A helical minibinder against a Paenibacillaceae helix-turn-helix transcriptional regulator

The surface that the binder covers on this helix-turn-helix transcriptional regulator from Paenibacillaceae is mostly helical and largely nonpolar. It is rich in leucine, with a tryptophan toward one end and charged side chains among the greasy ones. The binder, 68 residues long, lays two helices against it.

The target sequence is: MIGRARYAPETVKDWTLKLLLDLKLKLHSLHSIRPSYSAESLHKELVDIYSLSELGAWLKGHLERIAALTEAGSGASRRTEVAEACRYVSLRLHTRISLDEAAGHLHLNPSYFSRLFKKETGMTFIEYITRMKMERAKELLDGTRHSVGEIGEMLGYDNQSYFIKTFKGYTGATPMEYRR

The starting binder is: QSASEIIEEFLEERIAERKEARRELAASADDEERAARLRAIIIALDLQIRMLREVLRERRRERRRERR

Computed backbone of the complex, before any changes:
């Protein structure tokens, strides 16, 4: 038979489409995930498929896209991880905070955590820590009589000169100038 | 329930459907139209099982790289 009779193409396509539609329905009912395409568009894509190899590639592409969307579409979970990272920082401003320790607290690979934090917040984790410490430094300079050295130490800086330089870079003035 | 867990459930269901379709095919000696339909269904299930397994393997490799 002329290649097309080796299987019943309509039946094979119908069963393959059924798999995708059942999967989309299950995901919608469990995760409220809206697919990026409709059943009508899937039907139209199938019209131009004439081989098992093409059908396999078509199916695999859709399955990969669905899996990626549900894992990436767990944005609530990713926002929760970022929110916990921010809480971790806020509770530990008095210490030297490391990316590796924060990632460990969240049970995440450090490289993954670094990329996740940047993607969700728009800044690096180290930049975020620095901003939080500098805002706290302003509060301590305004609201207490602690020396510049004491404030640096209270914020986990081992080197007073580095603290002063960082503060000046952030605010435009040294801590002593700011306090005036 | 994660997408990978849902995909695994669908994989197991397809494997069971293929087993049943093969049994029905063996019992269809007197009905060639039914046999032809069952053969097409088995072809579709074979394809689906293969693609589901490939996607699961790729997701497992990707998660291992991201978490470790």
């Amino acid at each position: 038979m002329i290649g097309r009779a080796r299987y019943a193409p309509e039946t094979v396509k119908d069963w393959t489409l059924k798999l995708l539609l059942d999967l989309k329905l299950k995901l919608h009912s469990l995760h409220s995930i809206r697919p990026s395409y409709s059943a009508e568009s899937l039907h139209k894509e199938l019209v131009d498929i004439y081989s098992l190899s093409e059908l396999g590639a078509w199916l695999k592409g859709h399955l990969e896209r669905i899996a990626a969307l549900t894992e990436a579409g767990s944005g609530a979970s990713r926002r929760t991880e970022v929110a916990e990272a921010c809480r971790y920082v806020s509770l530990r401003l008095h210490t030297r905070i490391s990316l590796d320790e924060a990632a460990g607290h969240l049970h995440l690979n450090p490289s993954y955590f670094s990329r996740l934090f940047k993607k969700e917040t728009g800044m690096t984790f180290i930049e975020y820590i620095t901003r939080m410490k500098m805002e706290r430094a302003k509060e301590l300079l305004d609201g207490t009589r602690h020396s510049v050295g004491e404030i640096g130490e209270m914020l986990g800086y081992d080197n007073q000169s580095y603290f002063i330089k960082t503060f000046k870079g952030y605010t435009g003035a040294t801590p002593m100038e700011y306090r005036r | 329930q994660s997408a990978s867990e849902i995909i695994e459930e669908f994989l197991e269901e397809r494997i069971a459907e293929r087993k049943e379709a093969r049994r029905e095919l063996a019992a269809s000696a007197d009905d060639e139209e039914r046999a032809a339909r069952l053969r097409a269904i088995i072809i579709a299930l074979d394809l689906q099982i293969r693609m589901l397994r490939e996607v699961l393997r790729e997701r497992r490799r990707e998660r291992r790289r991201e978490r470790r």

None of these binders has been made or assayed, and their structures and binding effects are all predictions. Each trial makes one or two replacements in the best design so far and is compared with that design.

Trial 1, I43F, is predicted to destabilize the complex severely. In the binder's second helix, I43 rests against target V12 and L52. Phenylalanine keeps the contact with L52 but exchanges V12 for target Y7. Both side chains are nonpolar, so the likely problem is shape: a flat ring may not fit where the smaller, branched isoleucine does.

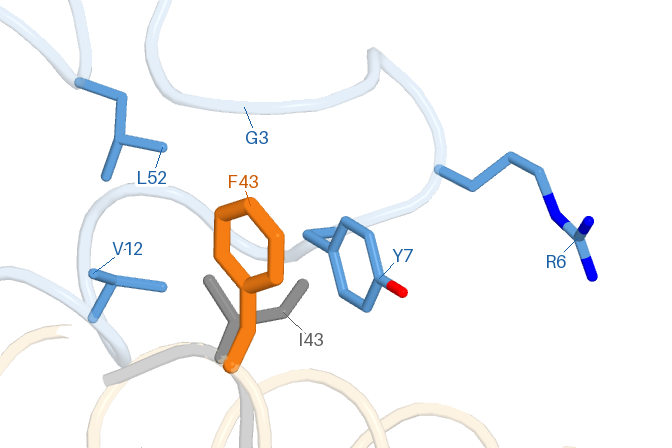
I43F is shown with target Y7, V12 and L52, with the old side chain in gray, the new one in orange and target residues in blue. The close-ups each come from a single predicted structure, whose polar contacts are dashed; the description keeps to bonds found in a majority of the models.

In trial 2, A44M/Q48N, the prediction is again a large destabilization. Methionine keeps alanine's contact with target V12 and reaches W15 as well. The shorter asparagine still meets target L19, but gives up glutamine's contact with L59 and its hydrogen bond to the W15 backbone. Binder A40 and L45 also lose contacts, and the salt bridge from binder E58 to target K60 opens. Crowding at position 44, too little reach at 48, or both could be responsible.

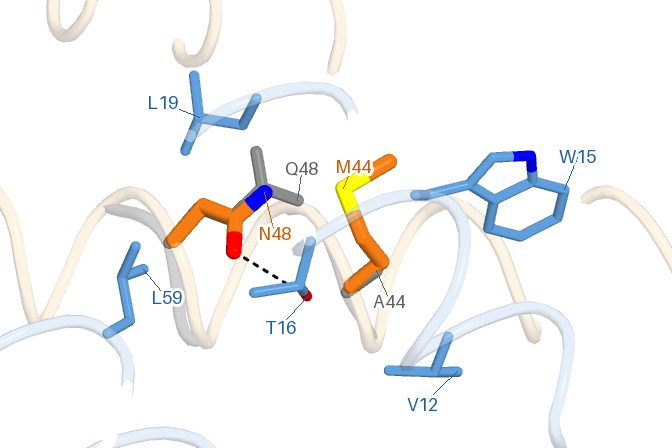
A44M/Q48N is shown with target V12, W15, T16, L19 and L59, with the old binder laid onto the new pose.

Trial 3 makes I6E in the first helix, which is predicted to destabilize the complex greatly. Isoleucine lies against target L27 and L30, whereas glutamate meets only L27, and binder F10 loses target L19. A new salt bridge from binder E13 to target K26 does not compensate. A carboxylate beside leucines probably sheds water without finding a polar partner in return.

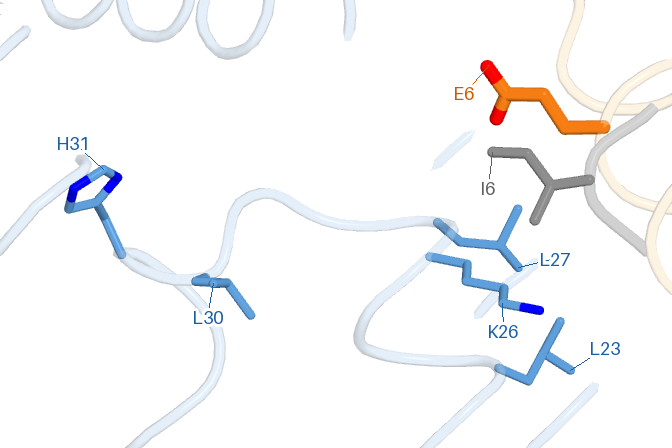
I6E is shown with target K26, L27, L30 and H31.

With R67A, trial 4 leaves the predicted stability essentially unchanged. At the end of the second helix, the arginine only grazes target H107, L108 and N109, and alanine makes no lasting contact. Such a glancing approach appears to contribute little, and the starting binder remains the best design so far.

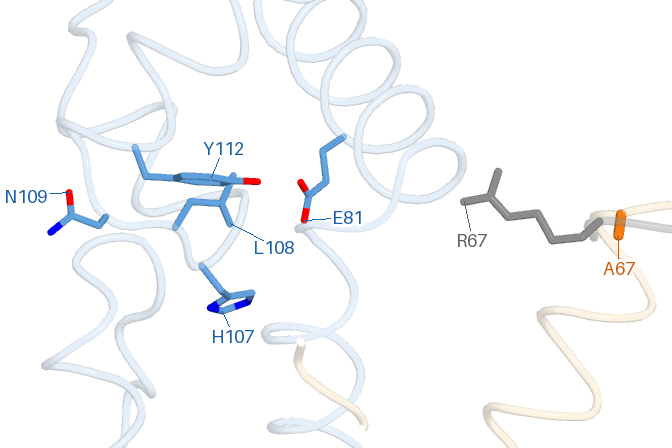
R67A is shown with target H107, L108 and N109.

Trial 5, Q48H, is predicted to stabilize the complex. Glutamine hydrogen-bonds to the backbone of target W15 and touches L19 and L59. Histidine instead lies against target W15, T16 and L19 and forms a hydrogen bond to T16. Its ring offers a flat face and polar nitrogens together, which plausibly suits a site where a threonine adjoins large nonpolar side chains. The gain comes despite loss of the salt bridge from binder E58 to target K60, and Q48H is carried forward.

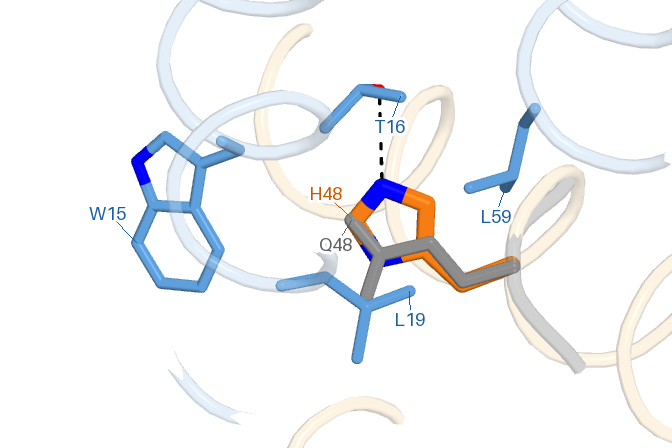
Q48H is shown with target W15, T16, L19 and L59.

The pair in trial 6, E20R/A40Q, is predicted to stabilize the complex further. Where alanine simply touches target T11, glutamine hydrogen-bonds to it and extends to W15. Binder position 20 has no persistent contact before or after, although reversing its charge could act at a distance. The pose shifts, bringing binder V55 against target E64 and restoring the salt bridge from binder E58 to target K60. The benefit cannot be assigned to either replacement alone, and both join Q48H in the best design so far.

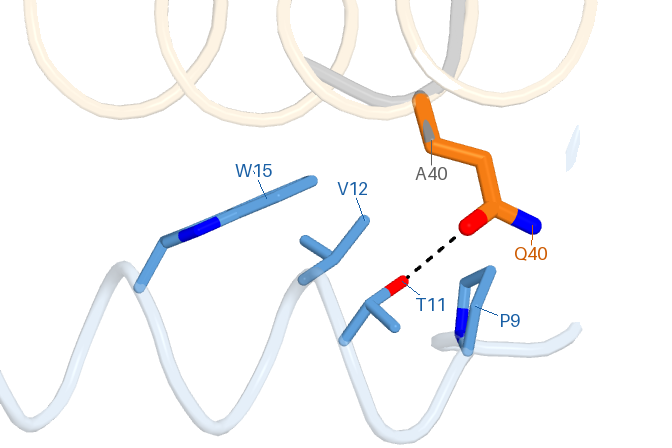
A40Q is shown with target P9, T11, V12 and W15, with the old binder laid onto the new pose.

Trial 7 introduces F10W/L47A and is predicted to destabilize the complex severely. Binder F10 normally sits among target L19, D22, L23 and K26, while binder L47 covers target L55 and G56. The variant cannot be placed reliably on the target, so its contacts are unknown. Tryptophan may be too bulky for the first site, and alanine may leave a gap at the second, but the two effects are not separated.

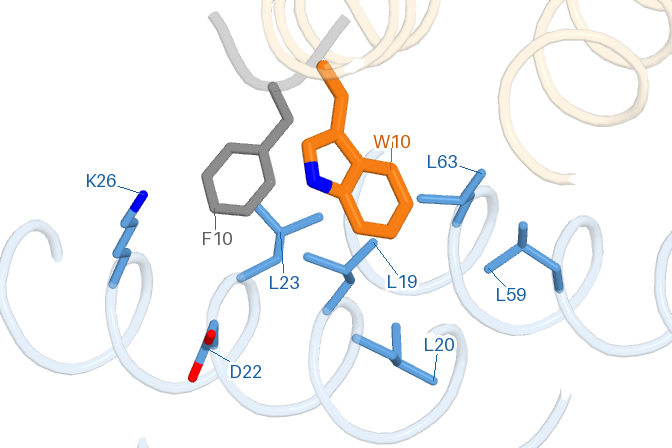
F10W is shown with target L19, D22, L23 and K26.

For R14S/R20I, in trial 8, a large destabilization is predicted. Binder R14 only brushes target L19, serine makes no stable contact, and neither residue at position 20 engages the target. Elsewhere, binder I7, Q40 and A44 lose their contacts with target A67, W15 and V12, respectively, though other contacts form. The direct contacts of the replaced residues explain little; the removal of two positive charges may matter more.

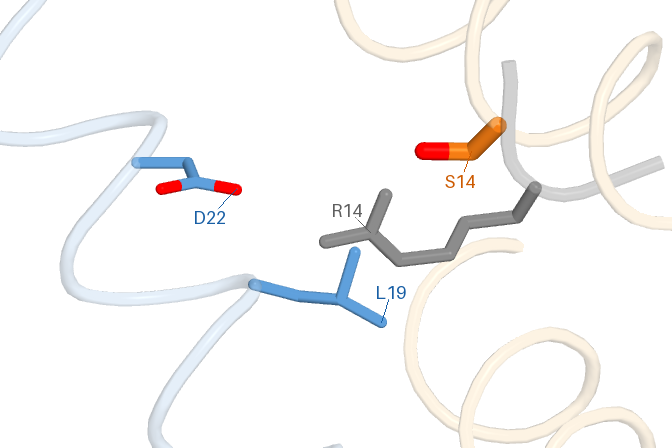
R14S is shown with target L19 and D22.

Trial 9, R14H/Q40M, is predicted to destabilize the complex. Histidine settles against target L23, and methionine meets target T11 and V12 without glutamine's hydrogen bond or its contact with W15. As the pose shifts, binder A3 gains contacts, but binder I6 leaves target K26 and L30. The new contacts apparently do not repay those lost, and either replacement could be the cause.

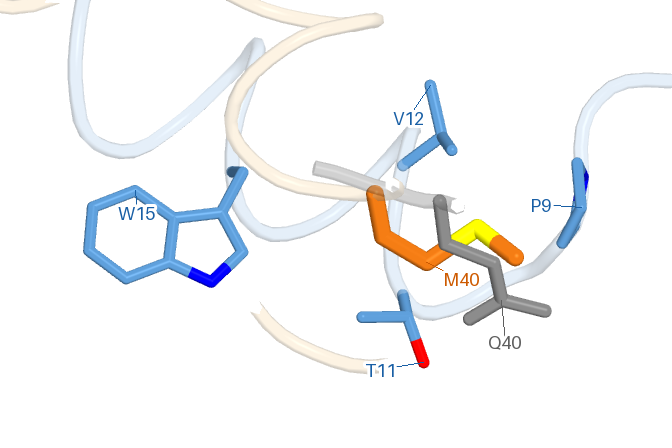
Q40M is shown with target T11, V12 and W15.

Q1A, the replacement in trial 10, also gives a predicted destabilization. At the binder's amino terminus, glutamine only skims target L30, whereas alanine makes a backbone hydrogen bond to target H31. That local gain does not explain the result, which may instead reflect binder I7 and V55 parting from target A67 and E64.

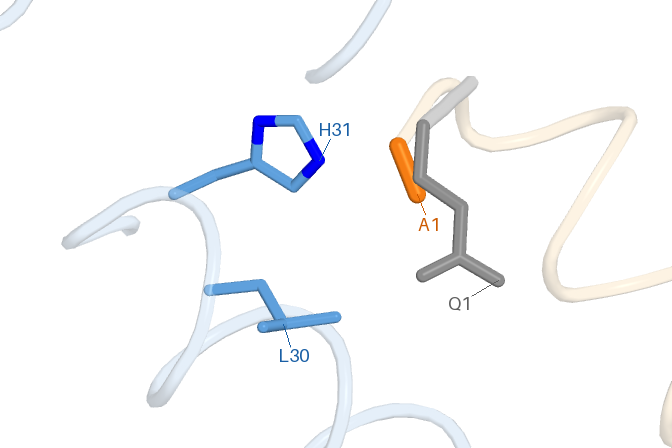
Q1A is shown with target L30 and H31.

Trial 11 makes R59F, and the modelled complex is destabilized. Phenylalanine retains arginine's contact with target A67 and adds E71, while binder I7, Q40 and V55 each lose a contact. A flexible, positive side chain is probably a better neighbor for that target glutamate than a rigid nonpolar ring.

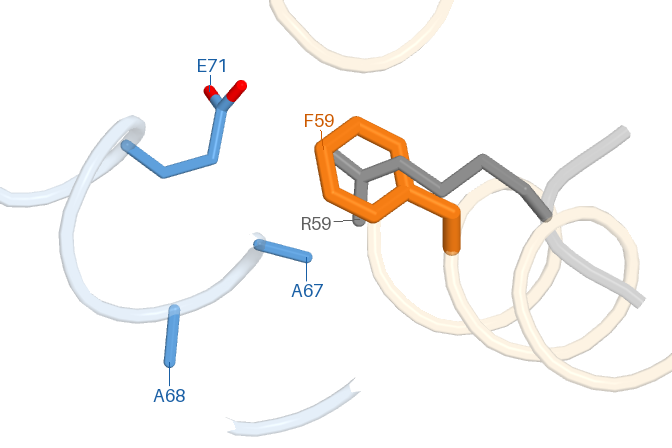
R59F is shown with target A67, A68 and E71.

In trial 12, S4A/Q40P is predicted to be about neutral. Serine's faint contact with target A67 disappears. Proline lies against target A8 and T11, replacing glutamine's hydrogen bond and its contact with W15, while binder L45 now meets that tryptophan. Proline often disrupts helices but may be tolerated this early in one. The hydrogen bond from Q40 thus seems dispensable, at least alongside S4A. Neither replacement is kept.

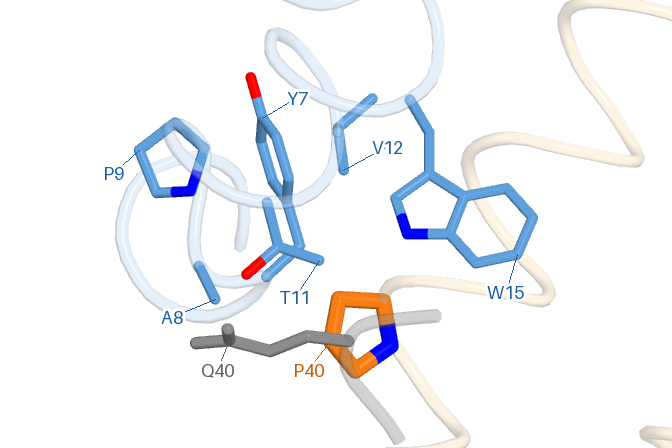
Q40P is shown with target A8, T11, V12 and W15.

Trial 13, Q1N, is predicted to destabilize the complex. The shorter amide loses the marginal contact with target L30, and binder E58 no longer pairs with target K60. Both replacements tried at the terminus are therefore unfavorable, although the contacts do not make clear why glutamine is preferred.

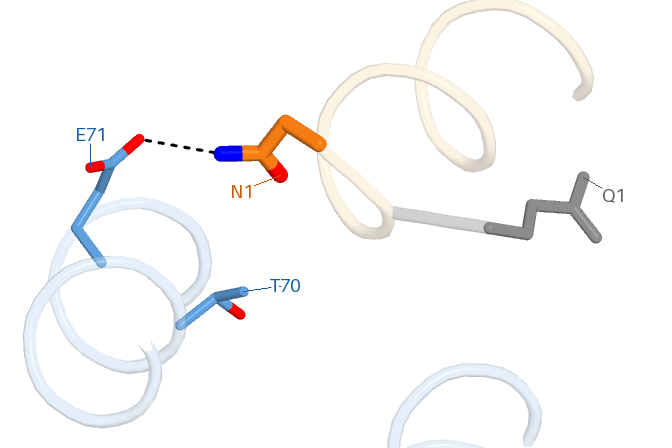
Q1N is shown with target T70 and E71, with the old binder laid onto the new pose.

With R14D, trial 14 is predicted to destabilize the complex strongly. Aspartate, like arginine, only grazes target L19, while binder I7 and V55 lose target A67 and E64. Target D22 lies nearby, so repulsion between the carboxylates is a reasonable inference. A preference for positive charge would also fit the serine and histidine variants, although only this trial isolates position 14.

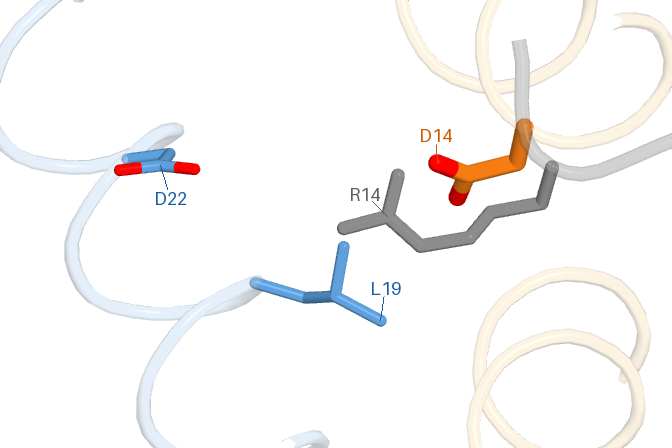
R14D is shown with target L19 and D22.

Trial 15, I7L/E24K, has no appreciable effect on predicted stability. Leucine keeps isoleucine's contact with target A67 and adds L23, while binder position 24 makes no lasting contact with either charge. The added nonpolar contact brings no evident net benefit, and the pair is not carried forward.

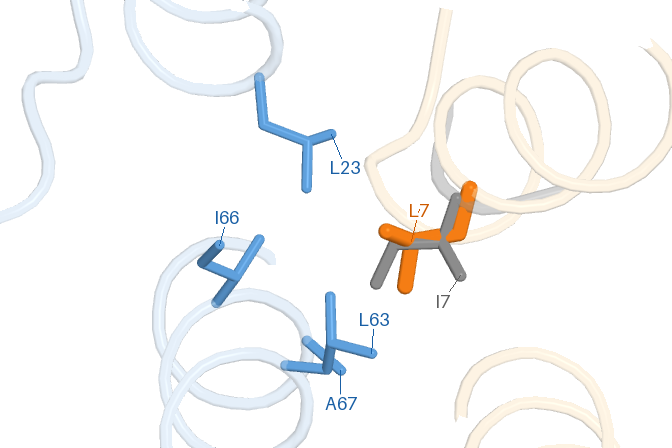
I7L is shown with target L23, L63, I66 and A67.

The best design overall is that of trial 6, which carries E20R/A40Q/Q48H. Its interface is modelled with confidence, and its complex is predicted to be far more stable than the starting one.

Its sequence is: QSASEIIEEFLEERIAERKRARRELAASADDEERAARLRQIIIALDLHIRMLREVLRERRRERRRERR

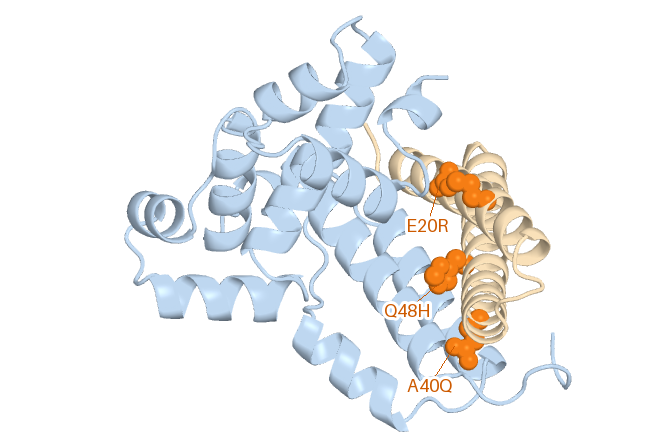
The whole final complex is shown with the target in pale blue, the binder in pale orange and the side chains that differ from the start as orange spheres.

Against this target, the predictions favor a closely fitted nonpolar face spread over both binder helices. I6 and F10 cover the target's leucines from L19 to L30, while binder I41, I43, A44, L47, M51, L52 and V55 cover target V12, W15 and the stretch from L52 to E64. The clearest single gain is histidine at binder position 48, which combines ring contact with a hydrogen bond to target T16. Arginine at 20 and glutamine at 40 are favored as a pair, though position 40 allows some variety. Around this core, binder E54 and E58 pair with target K60, and the predictions favor keeping binder Q1, R14 and R59. They disfavor an acid at 6 or 14 and phenylalanine at 43 or 59, as well as the paired changes in size A44M/Q48N and F10W/L47A.